# Substitutions in a nanobody against a helix-turn-helix protein

The starting design is a 116-residue nanobody (VHH) that sits across a helix and the adjoining strands of its target, a helix-turn-helix domain-containing protein. All structures and outcomes here are computed predictions, with no experimental confirmation.

Target sequence: MQLIFNSREELERFIQNEIVDTSEALEILGCSRQNLNDLIKRGKIKPIKEMKRDRLFFKSDILARKEGR

Starting nanobody: QLQLVESGGGLVQAGGSMRLSCAASGSSDFIYEGWHRQAPGKQRELVAAILGDITYYDDSVKGRFTISRDNTKNTVYLQMNSLKVEDTAVYYCARVALSGGIRFYWGQGTQVTVSS

Predicted starting complex, target first:
């Protein structure tokens, strides 16, 4: 994926709109945490960062998975 | 509250090297560290970034610039090698933290001037 946000406003908009945590991802997908973990293990969704108690995802990756259920 | 301190800019001959530094004055879980630049009369552009565990470079700097992070110093660097006149710009450090909410931090900018 190519990151294209040159200006201050583009970066801020991208981060606010395109990055979701696990709770937000589960809400979008309408699935259990176990289902999300299975999708990650199977390589169907790739987190962009793992934090101590959470993961971060591109919202577009979550939406693409929801559409292909 | 949290401040970014940029350093390392200045004047350099074409073909030379320079390292920019961006130190944060406090602890935070950064999800983004990036260098953006703005040349006179041009729009600001992304140069290099670390987003989570992913590293990106603009095509114009690939192979010449390296972004890196030293967690012990809470500092992100931009190593610039094989500098060209067209690299002349003000370079801005951008860092984004996720700590009770999304917080955006921008440095004041540091001038890099590459002379022929």
């Amino acid at each position: 994926m190519q990151l294209i946000f040159n200006s201050r406003e583009e970066l801020e908009r991208f981060i606010q709109n395109e990055i979701v945590d696990t709770s937000e991802a589960l809400e979008i997908l309408g699935c259990s945490r176990q289902n999300l973990n299975d999708l990650i293990k199977r390589g169907k969704i790739k987190p962009i960062k793992e934090m101590k108690r959470d993961r971060l995802f591109f919202k577009s990756d979550i939406l693409a998975r929801k559409e292909g259920r | 509250q949290l401040q970014l301190v940029e350093s390392g800019g200045g004047l350099v001959q074409a073909g030379g090297s320079m390292r920019l530094s961006c130190a944060a004055s406090g602890s935070s879980d950064f999800i983004y560290e990036g260098w953006h630049r703005q040349a006179p009369g041009k729009q600001r552009e992304l140069v290099a970034a670390i987003l989570g565990d992913i590293t990106y470079y603009d095509d114009s700097v690939k192979g010449r610039f390296t972004i890196s992070r030293d967690n012990t110093k809470n500092t992100v660097y931009l190593q610039m090698n094989s500098l060209k006149v067209e690299d002349t710009a003000v370079y801005y450090c951008a860092r984004v933290a996720l700590s009770g909410g999304i917080r955006f931090y921008w440095g004041q900018g540091t001038q890099v001037t590459v002379s022929s």

Numbering runs sequentially along each chain, without an antibody scheme. In the binder's CDR3, Val96, Ile102 and Phe104 gather around Ile15 on the target helix. Binder Ile31 in CDR1 and Leu51 and Ile54 in CDR2 cover the target strand bearing Leu56 and Phe58. The framework also takes part: His36 and Leu46 meet the target's N-terminal loop around Phe5, and Trp106 lies against target Arg8 and Leu11. This design is the first baseline.

## 1. Leu98Lys

Leu98Lys, in CDR3, makes predicted binding stronger. The leucine rests against target Met51 and Leu56, whereas the lysine lies along target Asp21 and forms a salt bridge with Glu24. Binder Leu51 also gains contact with target Ile19. A long, polar side chain probably suits this acidic patch beside the hydrophobic surface. Lys98 enters the baseline.

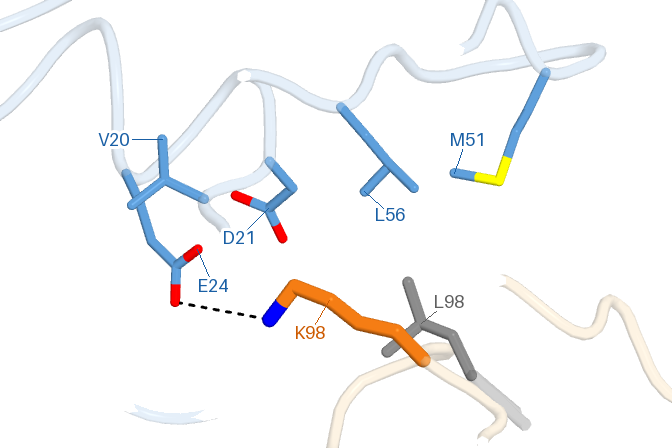
Leu98Lys near target Asp21, Glu24, Met51 and Leu56, with the old side chain gray, the new one orange and target residues blue. These views use one predicted model apiece and draw its polar contacts as dashes; the discussion ignores those that don't recur across predictions.

## 2. Thr55Leu

With Thr55Leu in CDR2, predicted affinity is higher. Neither side chain touches the target consistently. Elsewhere, binder Tyr32, His36 and Gln43 pick up target Ile15, Leu11 and Asn6 respectively, while hydrogen bonds to Asn6 disappear. The contacts offer no direct explanation, so the effect may be indirect. Leu55 is carried forward.

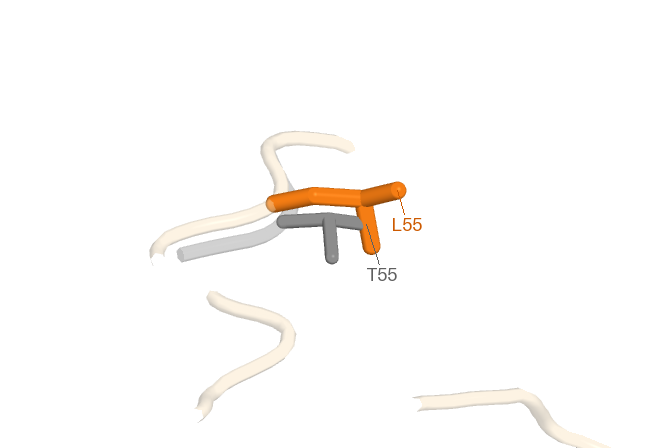
Thr55Leu, with no target residue near enough to be drawn.

## 3. Leu51Arg

Leu51Arg, also in CDR2, leaves predicted binding far weaker. The leucine nestles among target Phe14, Ile19 and Phe58, and with arginine the binder cannot be placed reliably. The likely cost is burying a large, charged group among hydrophobic side chains. Leu51 stays.

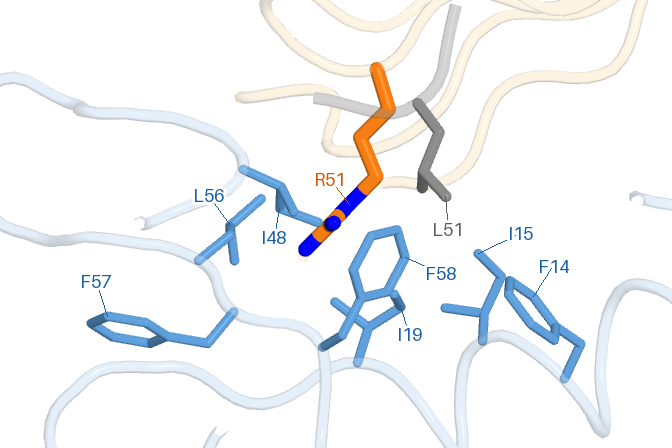
Leu51Arg laid onto the baseline pose, with target Phe14, Ile19, Ile48 and Phe58.

## 4. Gly52Met

The CDR2 substitution Gly52Met lowers predicted affinity. Glycine only grazes target Ile48 and Lys49, while methionine contacts both and reaches Ile19, Leu56 and Phe57. However, binder Asp53 loses its backbone hydrogen bond to target Ile48, and binder Leu51 loses target Ile19. The added bulk seems to disturb a close fit that is worth more than the new contacts. The baseline keeps Gly52.

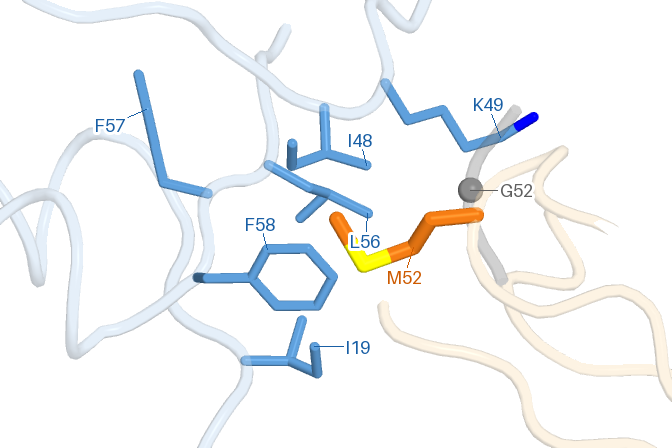
Gly52Met among target Ile19, Ile48, Lys49, Leu56 and Phe57.

## 5. Ile31Trp

For Ile31Trp in CDR1, predicted binding is much weaker. Isoleucine touches target Leu56, but the tryptophan variant has no dependable bound arrangement. Both residues are hydrophobic, which suggests that the rigid indole is the wrong size or shape for this space. Ile31 is retained.

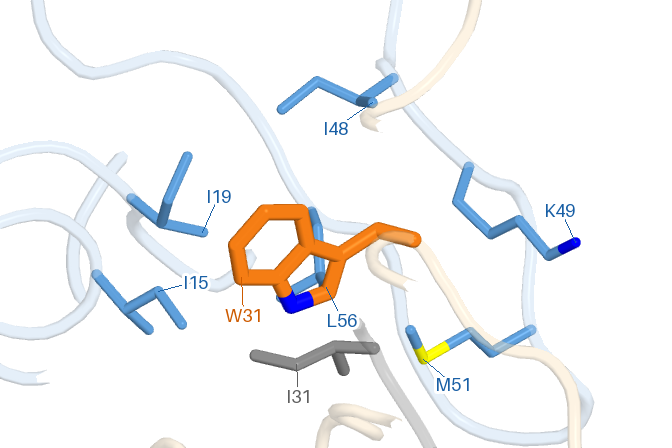
Ile31Trp with target Ile15, Ile19, Lys49, Met51 and Leu56.

## 6. Asp53Gln

Asp53Gln, in CDR2, weakens predicted binding. The backbone hydrogen bond to target Ile48 survives, but the residue no longer lies against target Lys49, although the backbone of binder Phe30 gains a hydrogen bond to that lysine. Removing a negative charge near a positive one may account for the decline. Asp53 remains.

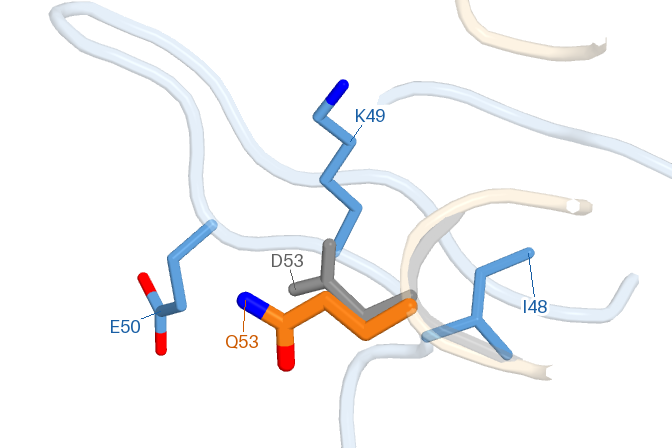
Asp53Gln beside target Ile48, Lys49 and Glu50.

## 7. Tyr56Arg

With Tyr56Arg in CDR2, predicted affinity is lower. Tyrosine covers target Met1 and Leu3, whereas arginine keeps only Leu3. Binder Leu46 also loses target Leu3, and the return of hydrogen bonds to target Asn6 does not compensate. An aromatic ring is plausibly the better partner for this nonpolar end of the target. Tyr56 stays in the baseline.

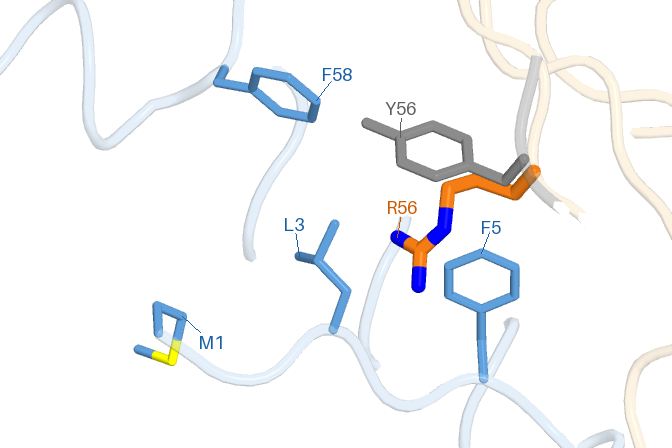
Tyr56Arg near target Met1, Leu3, Phe5 and Phe58.

## 8. Phe104Lys

Phe104Lys, in CDR3, gives far weaker predicted binding. The phenyl ring spans Glu12, Ile15 and Gln16 on the target helix. Lysine could in principle pair with that glutamate, yet the variant's placement is uncertain. Covering the helix with a broad nonpolar face appears to matter more than offering an opposite charge. The substitution is dropped.

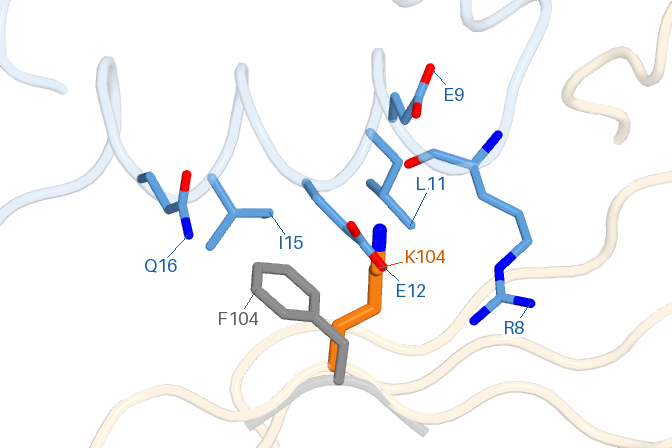
Phe104Lys superimposed on the baseline pose, beside target Glu12, Ile15 and Gln16.

## 9. Asp53Leu

Asp53Leu sharply lowers predicted affinity. As with glutamine, the backbone bond to target Ile48 persists and contact with target Lys49 goes. Binder Leu51 gains target Ile48, and binder Tyr56 adds interactions with target Gln2 and Leu3, so the contacts do not explain the size of the loss. This position may need polarity. The baseline is unchanged.

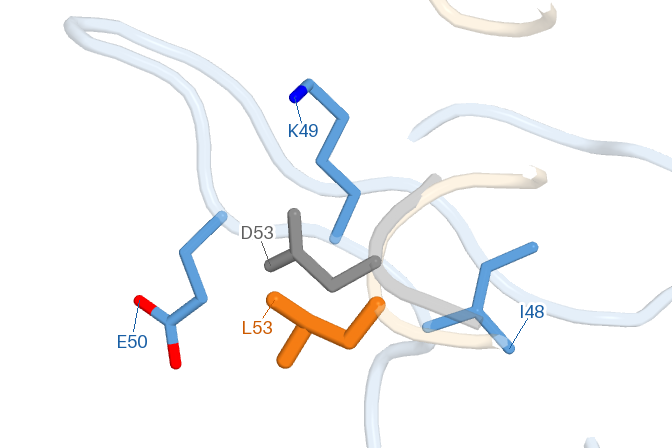
Asp53Leu alongside target Ile48, Lys49 and Glu50.

## 10. Ile102Phe

With Ile102Phe in CDR3, predicted binding is stronger. Phenylalanine keeps the contacts with target Ile15 and Gln16 and extends to Ile19. Binder Ile31 gains target Ile15 and Lys49, and binder Leu51 gains target Ile48. Fuller hydrophobic coverage apparently outweighs the loss of binder Lys98's salt bridge to target Glu24 and binder Asp53's contact with target Lys49. Phe102 joins the baseline.

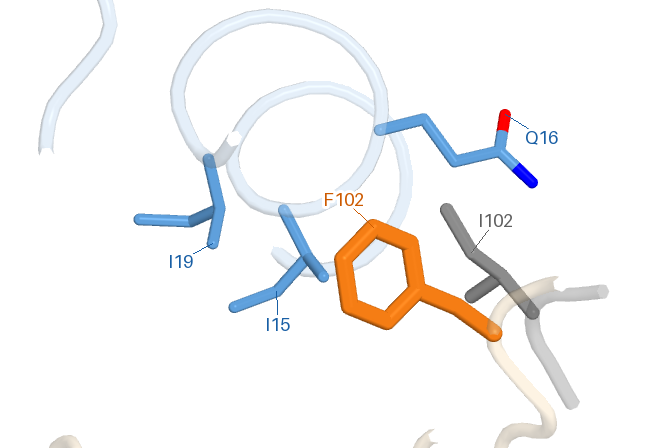
Ile102Phe next to target Ile15, Gln16 and Ile19.

## 11. Asp53Gly

Asp53Gly makes predicted binding much weaker. The backbone bond to target Ile48 again holds, while binder Ile31 loses target Lys49. Aspartate has no steady contact with that lysine in this baseline, so direct packing cannot be its whole contribution. Longer-range attraction or support for the CDR2 turn could explain why it outperforms glutamine, leucine and glycine alike. Asp53 is kept.

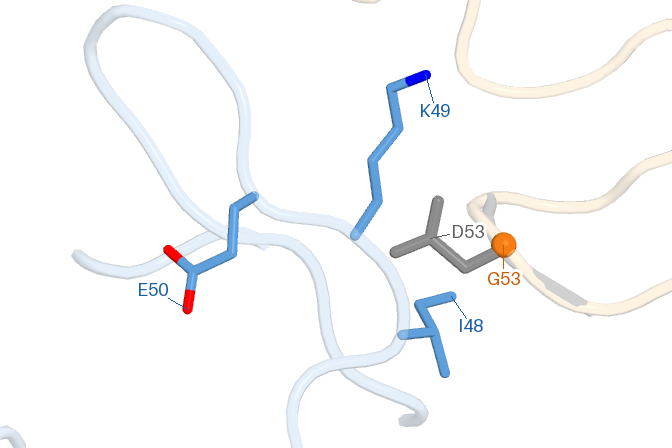
Asp53Gly with target Ile48, Lys49 and Glu50.

## 12. Lys98Tyr

Lys98Tyr leaves predicted affinity about the same. The baseline lysine now forms a salt bridge with target Asp21 and touches Met51. Tyrosine instead hydrogen-bonds to target Asp21 and Asp54 and lies against Met51 and Leu56, with mixed gains and losses elsewhere. Both side chains carry a polar tip on a nonpolar stem, which may be why they serve similarly. Lys98 stays.

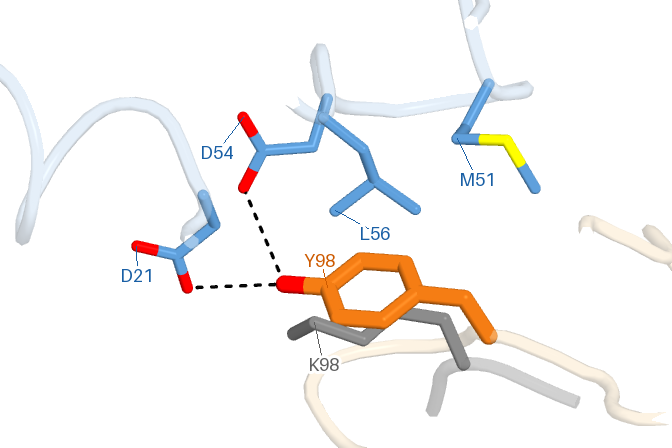
Lys98Tyr among target Asp21, Met51, Asp54 and Leu56.

## 13. Val96Leu

After Val96Leu in CDR3, predicted affinity is far lower. Valine contacts target Ile15, and the leucine variant yields no trustworthy complex. The chemistry hardly changes, so the extra carbon and different branching probably crowd a tightly filled spot. Val96 is retained.

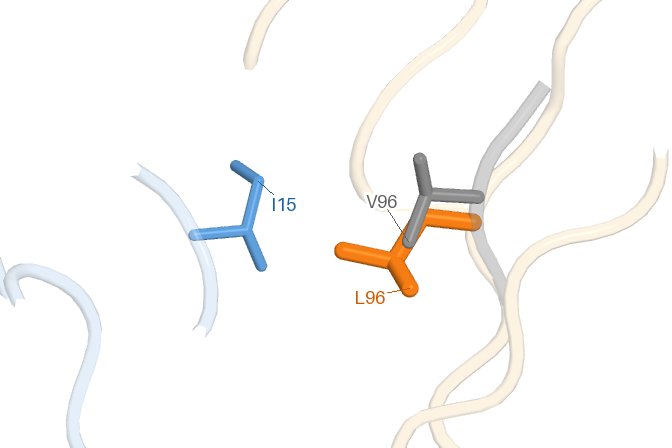
Val96Leu beside target Ile15.

## 14. Phe104Asn

Phe104Asn greatly weakens predicted binding. The ring that covers target Glu12, Ile15 and Gln16 is gone, and the binder's position becomes uncertain. A neutral amide fails here as lysine does, which points to loss of the large hydrophobic surface as the shared cause. The baseline keeps Phe104.

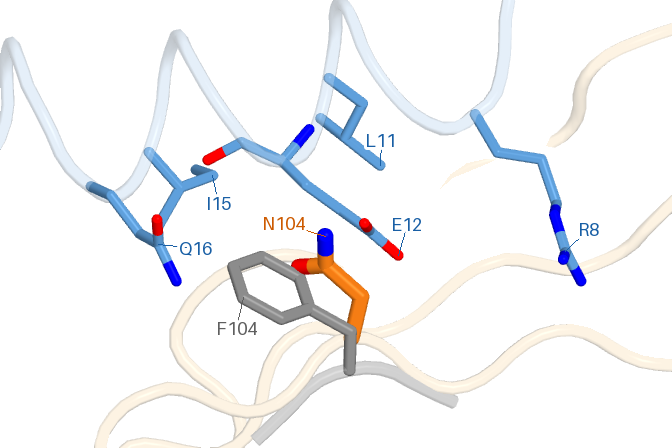
Phe104Asn laid onto the baseline pose, near target Leu11, Glu12, Ile15 and Gln16.

## 15. Phe30Ile

For Phe30Ile in CDR1, predicted affinity is lower. Either side chain only brushes target Lys49. Further away, binder Ile31 loses target Ile15 and binder Leu51 loses target Phe14, while hydrogen bonds to target Asn6 reappear. Local contacts do not explain the result, though the ring may help shape CDR1. Phe30 remains.

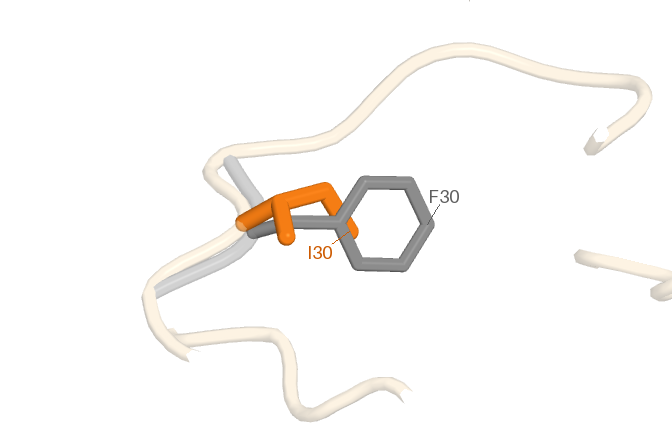
Phe30Ile, with no target residue within drawing range.

## 16. Phe102Arg

Phe102Arg results in far weaker predicted binding. Phenylalanine lies over target Ile15, Gln16 and Ile19, whereas no reliable binding mode emerges with arginine. Target Asp21 and Glu24 are nearby, but the surface directly beneath this position is largely nonpolar and probably accommodates a charge poorly. Phe102 stays.

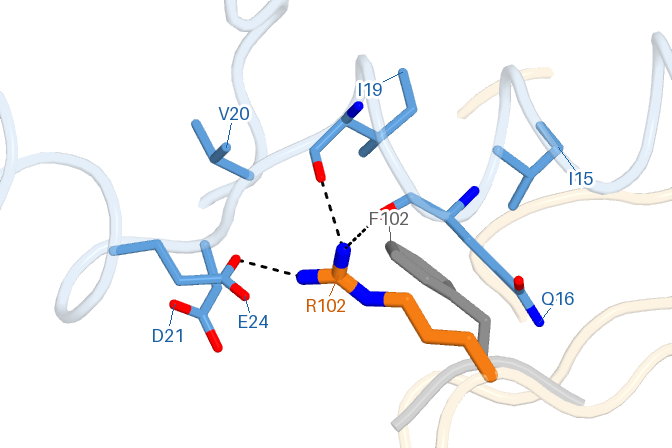
Phe102Arg with target Ile15, Gln16, Ile19, Asp21 and Glu24.

## 17. Ala94Phe

With Ala94Phe, at the base of CDR3, predicted affinity is much lower. Alanine scarcely reaches target Leu11, and phenylalanine makes full contact with it. Meanwhile, binder Ile31, His36 and Leu51 lose target Ile15, Phe5 and Phe14 respectively. The ring may act as a wedge that loosens the surrounding interface. Ala94 is kept.

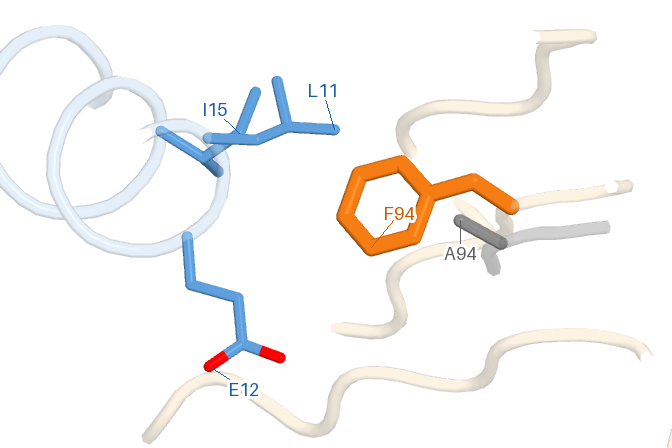
Ala94Phe near target Leu11, Glu12 and Ile15.

## 18. Gly52Trp

Gly52Trp makes predicted binding far weaker. Glycine sits just within reach of target Ile48 and Lys49, and with tryptophan the complex is no longer well defined. Together with the milder loss for methionine, this suggests that CDR2 has little room for a side chain here. The substitution is not adopted.

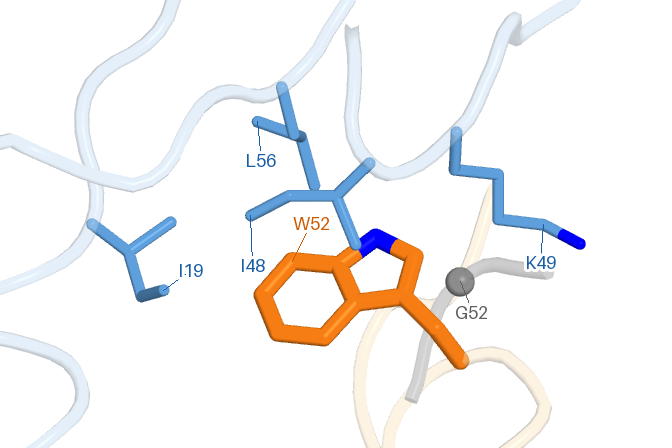
Gly52Trp among target Ile19, Ile48, Lys49 and Leu56.

## The final design

The best design is Leu98Lys + Thr55Leu + Ile102Phe, whose predicted binding is far stronger than that of the start. Its interface is modelled with confidence, although binder Arg69 sits near the like charge of target Lys49.

Final sequence: QLQLVESGGGLVQAGGSMRLSCAASGSSDFIYEGWHRQAPGKQRELVAAILGDILYYDDSVKGRFTISRDNTKNTVYLQMNSLKVEDTAVYYCARVAKSGGFRFYWGQGTQVTVSS

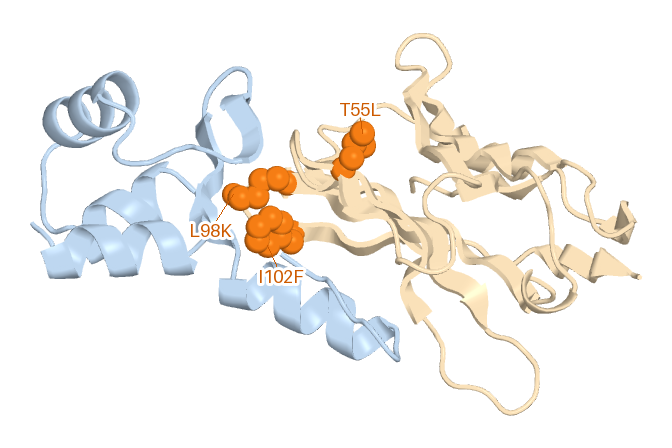
The whole final complex, with the target pale blue, the binder pale orange and the side chains changed by Leu98Lys + Thr55Leu + Ile102Phe as orange spheres.

## What this target wants from a binder

The predictions favor close hydrophobic coverage of the target helix and neighboring strands. Phenylalanines at binder positions 102 and 104 cover the area around target Ile15, while binder Leu51 fits among target Phe14, Ile19, Ile48 and Phe58. Binder Tyr56 supplies an aromatic ring beside target Leu3. Framework His36, Leu46 and Trp106 extend the interface, though no trial varies them.

Polar groups are favored at particular sites. At binder position 98, lysine or tyrosine can engage the acidic patch around target Asp21. At binder position 53, whose backbone bonds to target Ile48, aspartate does better than every alternative tried. Binder Leu55 and Phe30 are also preferred, despite little or no direct contact.

The predictions argue against positive charges at binder positions 51, 56, 102 and 104, and against a small polar residue at 104. They also disfavor extra bulk at binder Ile31, Gly52, Ala94 and Val96, where a larger side chain can cost more in surrounding fit than it gains in contacts of its own.